Student: The target is glucose 1-dehydrogenase from Pseudomonadota.

Target sequence: MKTFEGKVAIVTGAGAGIGAATAHELASRGAQVVVVDLDEEGVRSVAASIREAGGEAIAVRADVASVSDQKILVEAAVQNYGALHLAVNNAGISGALASLPEVDVEDWRRTMAVNLDAIFYGLKYQLPAIEASGGGAVVNTASIFGHLGLVRRDAYTASKHAVLGITKSVAIEYATRGVRVNAVSPGPIETPLMLKVPGRVEVFAALTAMKRVGRPGEIAKTVAFLLSDDASFITGSEIIVDGGVMLS

Starting minibinder sequence: SDYEPLLTDDEKLWQDYAVDKFQKKYGPIETPADARKIMNGEGMPDLSDEQIENVFKYMQKMIRNVERRRQ

Predicted complex (target, then binder):
């Protein structure tokens, strides 16, 4: 029996990268997946690829920073698949590179809206729906910069610290209600562009203790573990998947 | 045409982190020998001369991109 047979998942930021790999991983394990991104062509491609591999997926274009879009995503899961058991809140942006006094206030607000407020908006609708479906789990994508400071990325740093915070408080609240909530914190992860630019992968590999970048599937498998019943005593926690960057 | 290839938001963060870390730890990155010093010091001593030249060129591009985005 597949790990997620009979389970329904939402994955945001799923048009490329870690989110796409996560959607594929969950679908390959039997989940029906709502794949979500602002990039409509990206998510349609991911959903088609999942279906070509024999999985179940629908694509929804949405802005995670829209409260009404987040409500619509949960409704789409319930309307198309009858339930919601699993959610992966993975969308995020880097914000501006600037010294703090030079940070544009509207860029600060946008970064917080996407990286933090969107997680609140998602949880607002996901948690009641997951509870009503008999329980499940949520994974929020944080960052090693939820622990470290990243120079001239103050909004990003603040937002990722806050994601770890809301993960803890919501996990406590839902601990007796059948919904676990955890975070994953990726390090540098391979992309097609990274491989095409000579020297880039070597520079990023040098940042890690393992002396390589991670693969999107390595994050996806950690997310799948946290969402699975094998993680039944894990809630409010964070798994760092960074090849040792934080210790280097 | 000379346009910057699209970077993902994650790659922008790792590029910024690498620039800050390596310049603080090893000083200015002005020659391929500087790039070899960094890669050796970071535990990657087995890169060929061609790989080091590529790393150096990428490090210079990283520095330009970081400085451009400050403006």
């Amino acid at each position: 029996m597949k790990t997620f047979e009979g389970k329904v998942a939402i994955v945001t930021g799923a048009g490329a990268g870690i989110g796409a790999a996560t959607a594929h991983e969950l679908a390959s394990r039997g989940a029906q997946v709502v794949v979500v991104d602002l990039d409509e062509e990206g998510v349609r491609s991911v959903a088609a690829s999942i279906r070509e591999a024999g999985g179940e997926a629908i694509a929804v274009r949405a802005d995670v920073a829209s409260v009404s879009d987040q409500k619509i995503l949960v409704e789409a899961a319930v309307q198309n698949y009858g339930a919601l058991h699993l959610a992966v809140n993975n969308a995020g942006i880097s914000g501006a590179l600037a010294s703090l006094p030079e940070v544009d206030v509207e860029d600060w607000r946008r970064t917080m809206a996407v990286n933090l407020d969107a997680i609140f908006y998602g949880l607002k609708y996901q948690l009641p729906a997951i509870e009503a479906s008999g329980g499940g789990a949520v994974v929020n994508t944080a960052s090693i910069f939820g622990h470290l400071g990243l120079v001239r990325r103050d909004a990003y740093t603040a937002s990722k610290h806050a994601v770890l915070g809301i993960t803890k408080s919501v996990a406590i609240e839902y601990a007796t209600r059948g919904v676990r909530v955890n975070a994953v914190s990726p390090g540098p992860i391979e992309t097609p562009l990274m491989l095409k630019v000579p020297g880039r992968v070597e520079v990023f590999a040098a940042l890690t203790a393992m002396k390589r970048v991670g693969r999107p599937g390595e994050i996806a498998k950690t997310v799948a573990f946290l969402l699975s019943d094998d993680a039944s005593f894990i809630t409010g926690s964070e798994i760092i998947v960074d090849g040792g960057v934080m210790l280097s | 045409s000379d346009y910057e290839p699209l970077l993902t938001d994650d790659e922008k963060l790792w590029q910024d982190y690498a620039v800050d870390k390596f310049q603080k730890k090893y000083g200015p990155i002005e020659t391929p020998a500087d790039a070899r010093k960094i890669m050796n010091g970071e535990g990657m001593p087995d890169l060929s001369d061609e790989q080091i030249e590529n790393v150096f060129k990428y490090m210079q591009k990283m520095i330009r991109n970081v400085e451009r985005r400050r403006q």

Tutor: All structures and binding effects here come from computation, not measurement.

Student: The first trial is V55Q, in binder helix 3, where the valine rests against target E202. How would you characterise the binding outcome?

Tutor: Greatly impaired binding is predicted, so the starting design remains the current lead. Q55 still meets E202, although binder E11 loses touch with target F204. The site probably suits a compact, nonpolar side chain better than a longer, polar one.

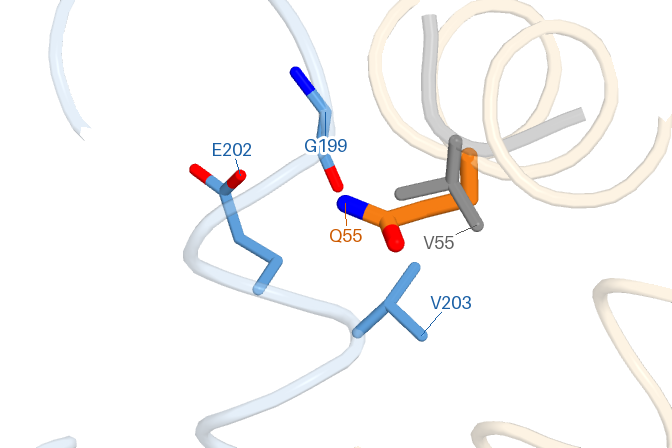
V55Q near target G199, E202 and V203, with the old side chain gray, the new one orange and target residues blue. Here and below, any dashes link polar atoms that lie close in one sampled model; the text goes by what most predictions agree on, which may be fewer bonds.

Student: Next is L13F/V66A. L13, in helix 1, contacts target S94, L150, R153 and Y156, while V66, in helix 3, grazes target L97. Does the pair strengthen, weaken or preserve binding, by your best estimate?

Tutor: Weakens it, by this estimate, so neither mutation stays. F13 keeps L150 and Y156 and reaches target F145, but leaves S94 and R153. Binder D9 loses its hydrogen bond to the S94 backbone, and A66 makes no lasting contact. The ring may fit poorly where leucine sat, though V66A could also be responsible.

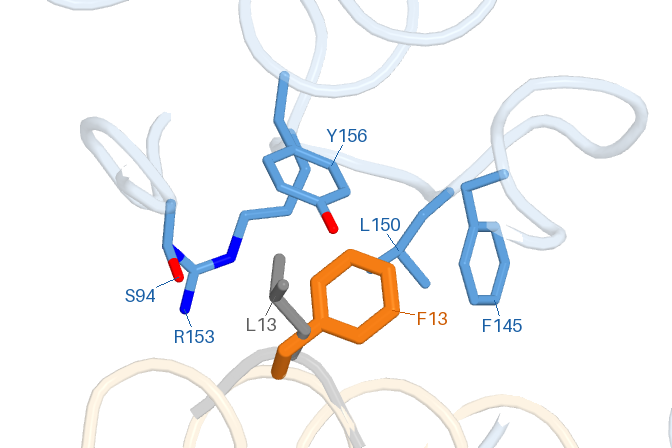
L13F among target S94, F145, L150, R153 and Y156.

Student: Binder loop residue L6 has no stable contact with the target. Does L6H make this a weaker binder?

Tutor: No, predicted binding is essentially unchanged, and leucine stays. H6 only brushes target L193, so the position seems peripheral. Shifts elsewhere, including a salt bridge from binder E4 to target R200, bring no net benefit.

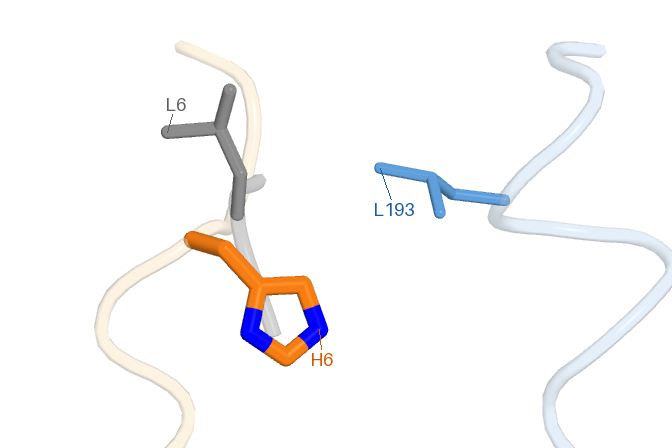
L6H beside target L193.

Student: M59, in helix 3, lies against target V203. Characterise the outcome of M59L.

Tutor: Binding is modelled as about the same, and the mutation is dropped. L59 also touches V203, suggesting that either hydrophobic side chain can cover this spot.

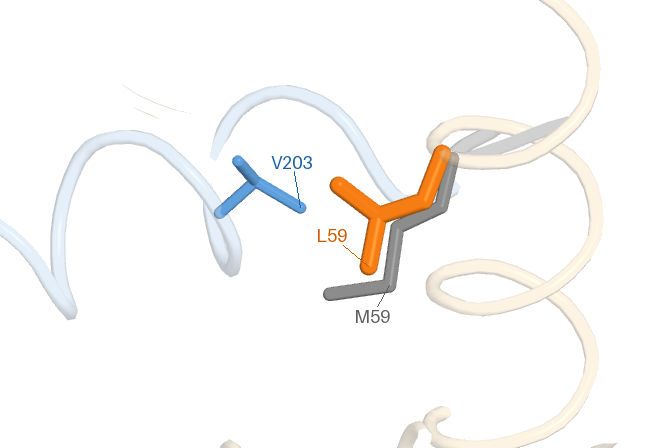
M59L beside target V203.

Student: Q15, in helix 1, leans on target F204. What is your best estimate for Q15E: stronger, weaker or preserved binding?

Tutor: Stronger, by this estimate, and Q15E enters the current lead. E15 still leans on F204. Binder Y17 and R70 gain contacts with target V245 and L97 respectively, while binder Y58 loses its hydrogen bond to target R200. A negative charge may suit the target's nearby arginines, but these contacts don't clearly explain the gain.

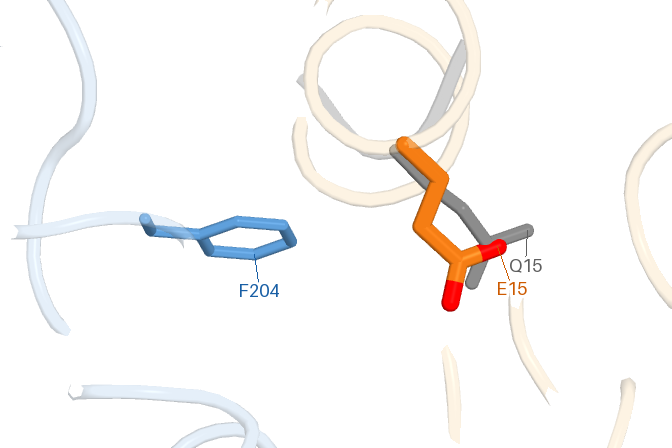
Q15E beside target F204.

Student: L7M/R70A changes loops at both ends of the binder. L7 touches target R200, and R70 touches target L97 while lying close to target R152. Does the pair weaken binding?

Tutor: No, it is predicted to strengthen it, and both mutations join the current lead. M7 keeps the R200 contact, A70 keeps L97, and binder D20 now meets target V151. Relief of repulsion between the arginines R70 and R152 is a plausible reason, although this trial alone cannot divide the credit.

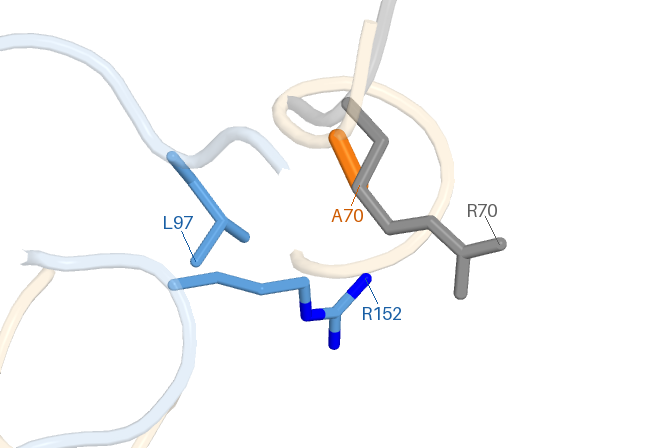
R70A near target L97 and R152.

Student: Y58, in helix 3, lies across target V197, G199, R200 and V203. How would you characterise Y58E?

Tutor: Improved binding is predicted, making this the current lead. E58 gives up V203, keeps the other contacts and forms a salt bridge with R200. Binder P5 also settles against target P192, L193 and K196. Pairing with the arginine's positive charge probably outweighs the loss of the ring.

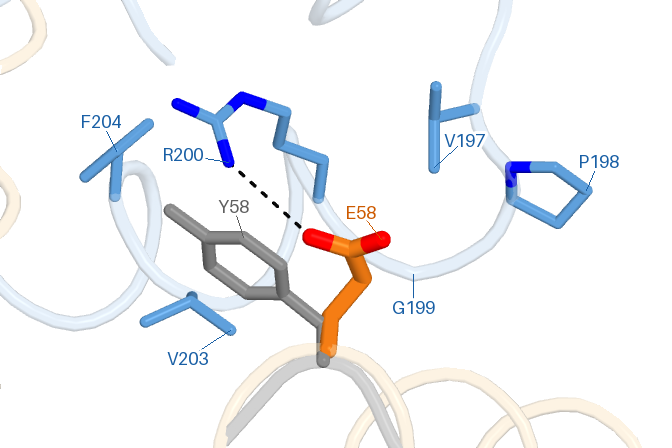
Y58E near target V197, G199, R200 and V203.

Student: P5S replaces that loop proline, which sits against target P192, L193 and K196. Would you estimate that it strengthens, weakens or preserves binding?

Tutor: Preserves it, by this estimate, and proline stays. S5 has no lasting contact, but binder Y3 now touches target L193 and V197 and hydrogen-bonds to target R200. The binder's N-terminal tail seems able to swap one set of contacts for another.

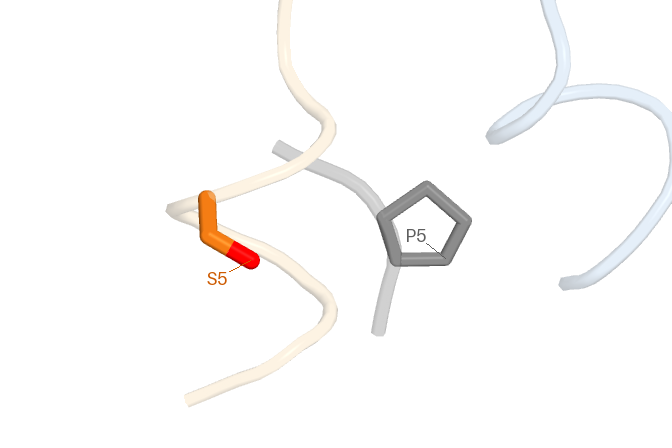
P5S, with the old binder overlaid on the new pose and no target residue near enough to draw.

Student: A70R restores the arginine in the binder's end loop, where alanine touches target L97. Does it make a weaker binder?

Tutor: Yes, weaker in the prediction, so alanine stays. R70 loses the L97 contact and again lies near target R152, and some N-terminal contacts drop away. Because binder M7 is still present, this isolates a benefit from alanine at position 70, probably through avoiding charge repulsion.

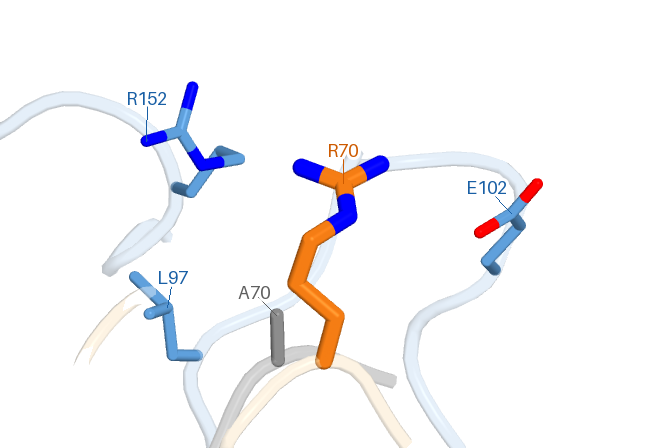
A70R near target L97, E102 and R152.

Student: D16, in helix 1, touches target L97 and forms a salt bridge with target R153. Characterise the outcome of D16E.

Tutor: Computed binding is about unchanged, and the current lead stands. E16 keeps both interactions, while binder Y3 takes over from P5 in contacting the target. The site apparently accepts either length of acidic side chain.

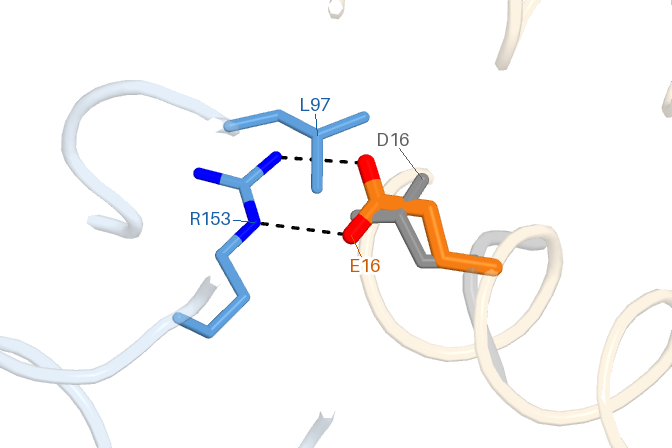
D16E beside target L97 and R153.

Student: In P5G/D20E, the loop proline contacts target P192, L193 and K196, and D20, in helix 1, contacts target V151. Is your estimate stronger, weaker or preserved binding?

Tutor: Preserved, by this estimate, and neither is carried forward. E20 still meets V151. G5 loses the proline's contacts, while binder Y3 moves onto target L193 and V197, which may compensate once more.

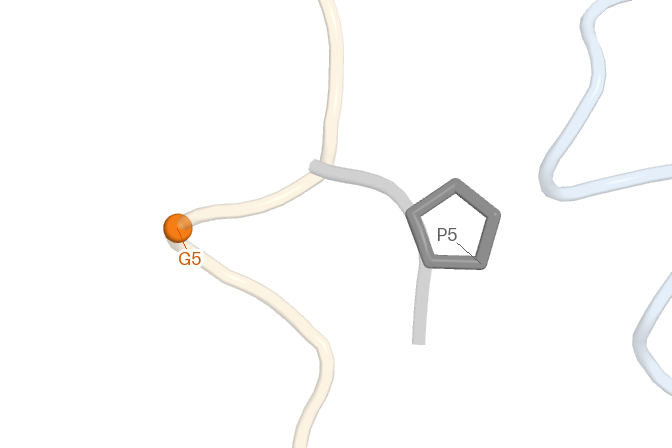
P5G, with the old binder overlaid on the new pose and no target residue near enough to draw.

Student: E4M/Q71N alters both terminal loops. E4 skims target L193 and V197, and Q71 skims target L97. Does this weaken the binder?

Tutor: No, expected binding is much the same, so the current lead holds. M4 makes fuller contact with V197, and N71 has no consistent partner. Both positions probably lie too near the edge to matter much.

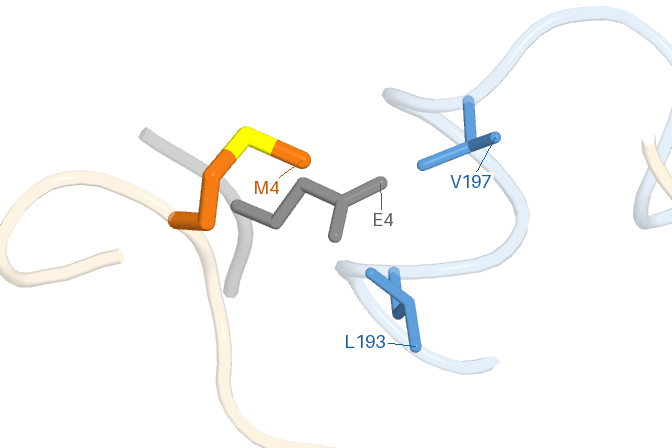
E4M near target L193 and V197.

Student: Now consider D20L/M39Y. D20 touches target V151, and M39, in helix 2, touches target E202 and A206. How would you characterise the outcome?

Tutor: Impaired binding is predicted, and both are dropped. L20 and Y39 keep those contacts, and Y39 adds hydrogen bonds to the backbone of target E202 and V203. However, binder M44 loses touch with E202. The tyrosine may crowd its neighbour, or losing the charge at position 20 may hurt. Either way, extra hydrogen bonds do not guarantee a better design.

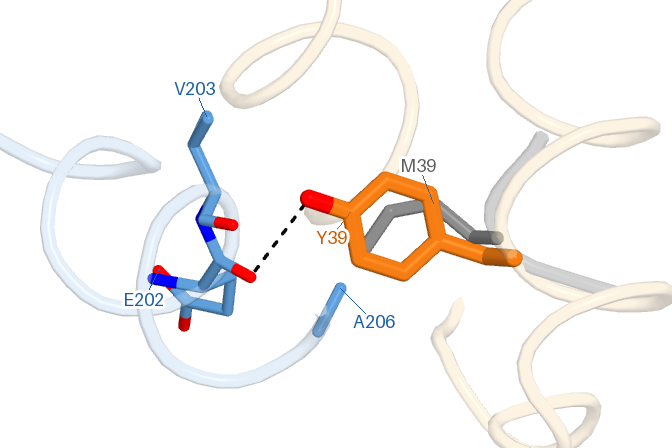
M39Y near target E202, V203 and A206.

Student: M44, in the loop after helix 2, nestles against target E202, A205, A206 and K211. By your best estimate, does M44K strengthen, weaken or preserve binding?

Tutor: Weakens it greatly, by this estimate, so methionine stays. K44 retains only K211, and the N-terminal contacts shift too. Lysine probably sacrifices hydrophobic packing over the alanines while bringing a positive charge toward another lysine.

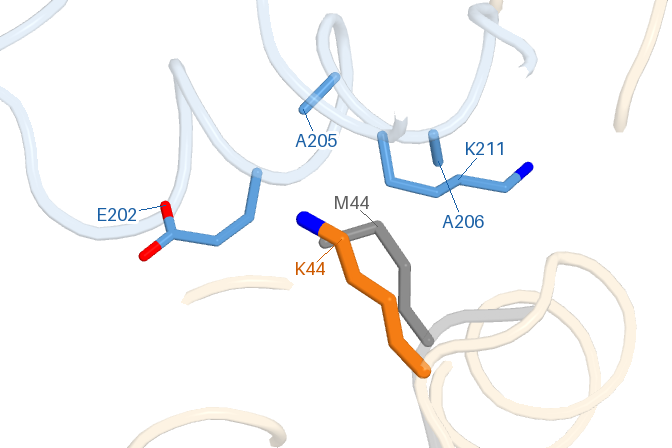
M44K among target E202, A205, A206 and K211.

Student: M62, in helix 3, fits against target R200, V203 and F204. Does M62Y make this a weaker binder?

Tutor: Yes, far weaker in the prediction, and the current lead is kept. Y62 has no stable target contact, and gains elsewhere, such as binder E58 reaching V203, don't make up for it. Flexible methionine likely fits a space that a rigid, bulky ring cannot.

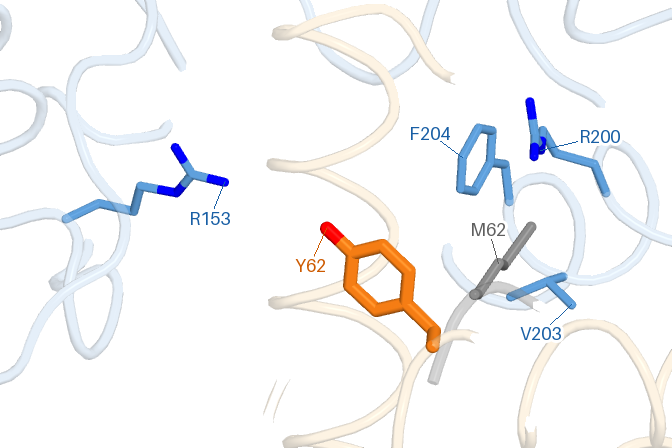
M62Y with target R153, R200, V203 and F204.

Student: L13Q changes the helix 1 leucine that contacts target S94, L150, R153 and Y156. Characterise its outcome.

Tutor: Modelled binding is impaired, so leucine stays. Q13 hydrogen-bonds to Y156 and keeps S94 and L150, but loses R153, and binder P5 loses its contacts. The new bond probably fails to repay the cost of burying a polar group. Together with the phenylalanine variant, this suggests a preference for a medium-sized aliphatic side chain.

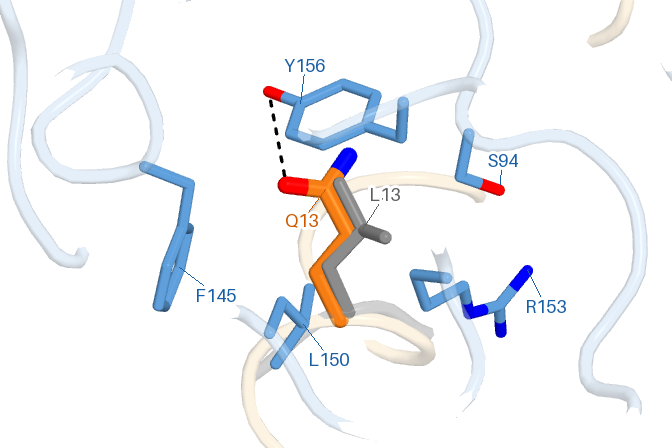
L13Q among target S94, F145, L150, R153 and Y156.

Student: What is your estimate for D20E alone, where the aspartate touches target V151: stronger, weaker or preserved?

Tutor: Preserved, by this estimate, and aspartate stays. E20 keeps the V151 contact, so either acid seems to serve, in agreement with P5G/D20E.

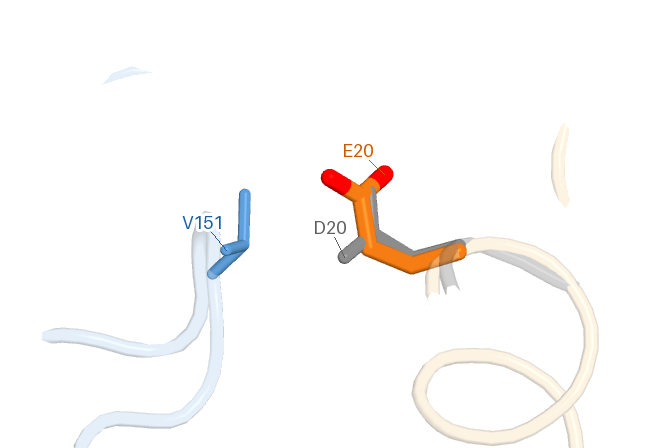
D20E beside target V151.

Student: Which design is best overall?

Tutor: The one carrying L7M/Q15E/Y58E/R70A, which is predicted to bind far better than the start.

Its sequence is: SDYEPLMTDDEKLWEDYAVDKFQKKYGPIETPADARKIMNGEGMPDLSDEQIENVFKEMQKMIRNVERRAQ

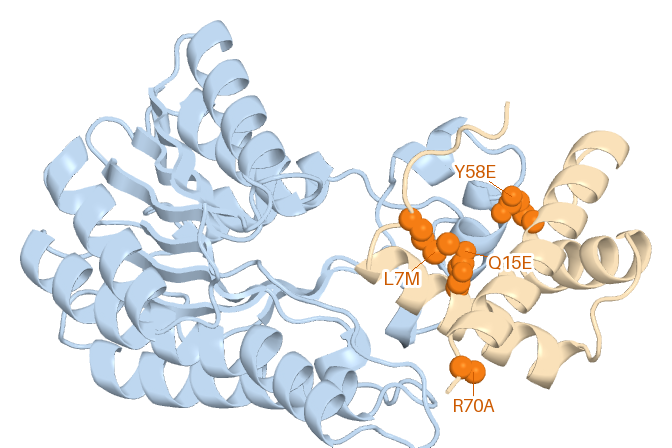
The whole final complex, with the target pale blue, the binder pale orange and side chains that differ from the start as orange spheres.

Student: What does this target want from a binder?

Tutor: The predictions favor well-fitted nonpolar side chains at the heart of the interface. Binder M44 covers target A205 and A206, binder V55 meets target E202, and binder M62 fits against target V203 and F204. Leucine suits binder position 13, and methionine or leucine suits 59. Binder W14 and Y17 cover the hydrophobic surface around target F145, though no trial tests them.

Around that core, the predictions favor acids facing the target's arginines. In the final model, binder E11, E15 and E58 form salt bridges with target R200, and binder D16 pairs with target R153. Near target R152, binder position 70 does better small and neutral, while the other terminal positions tried are largely tolerant.

They disfavor a positive charge at binder positions 44 and 70, glutamine at 13 and 55, and an aromatic ring at 62 and possibly 13.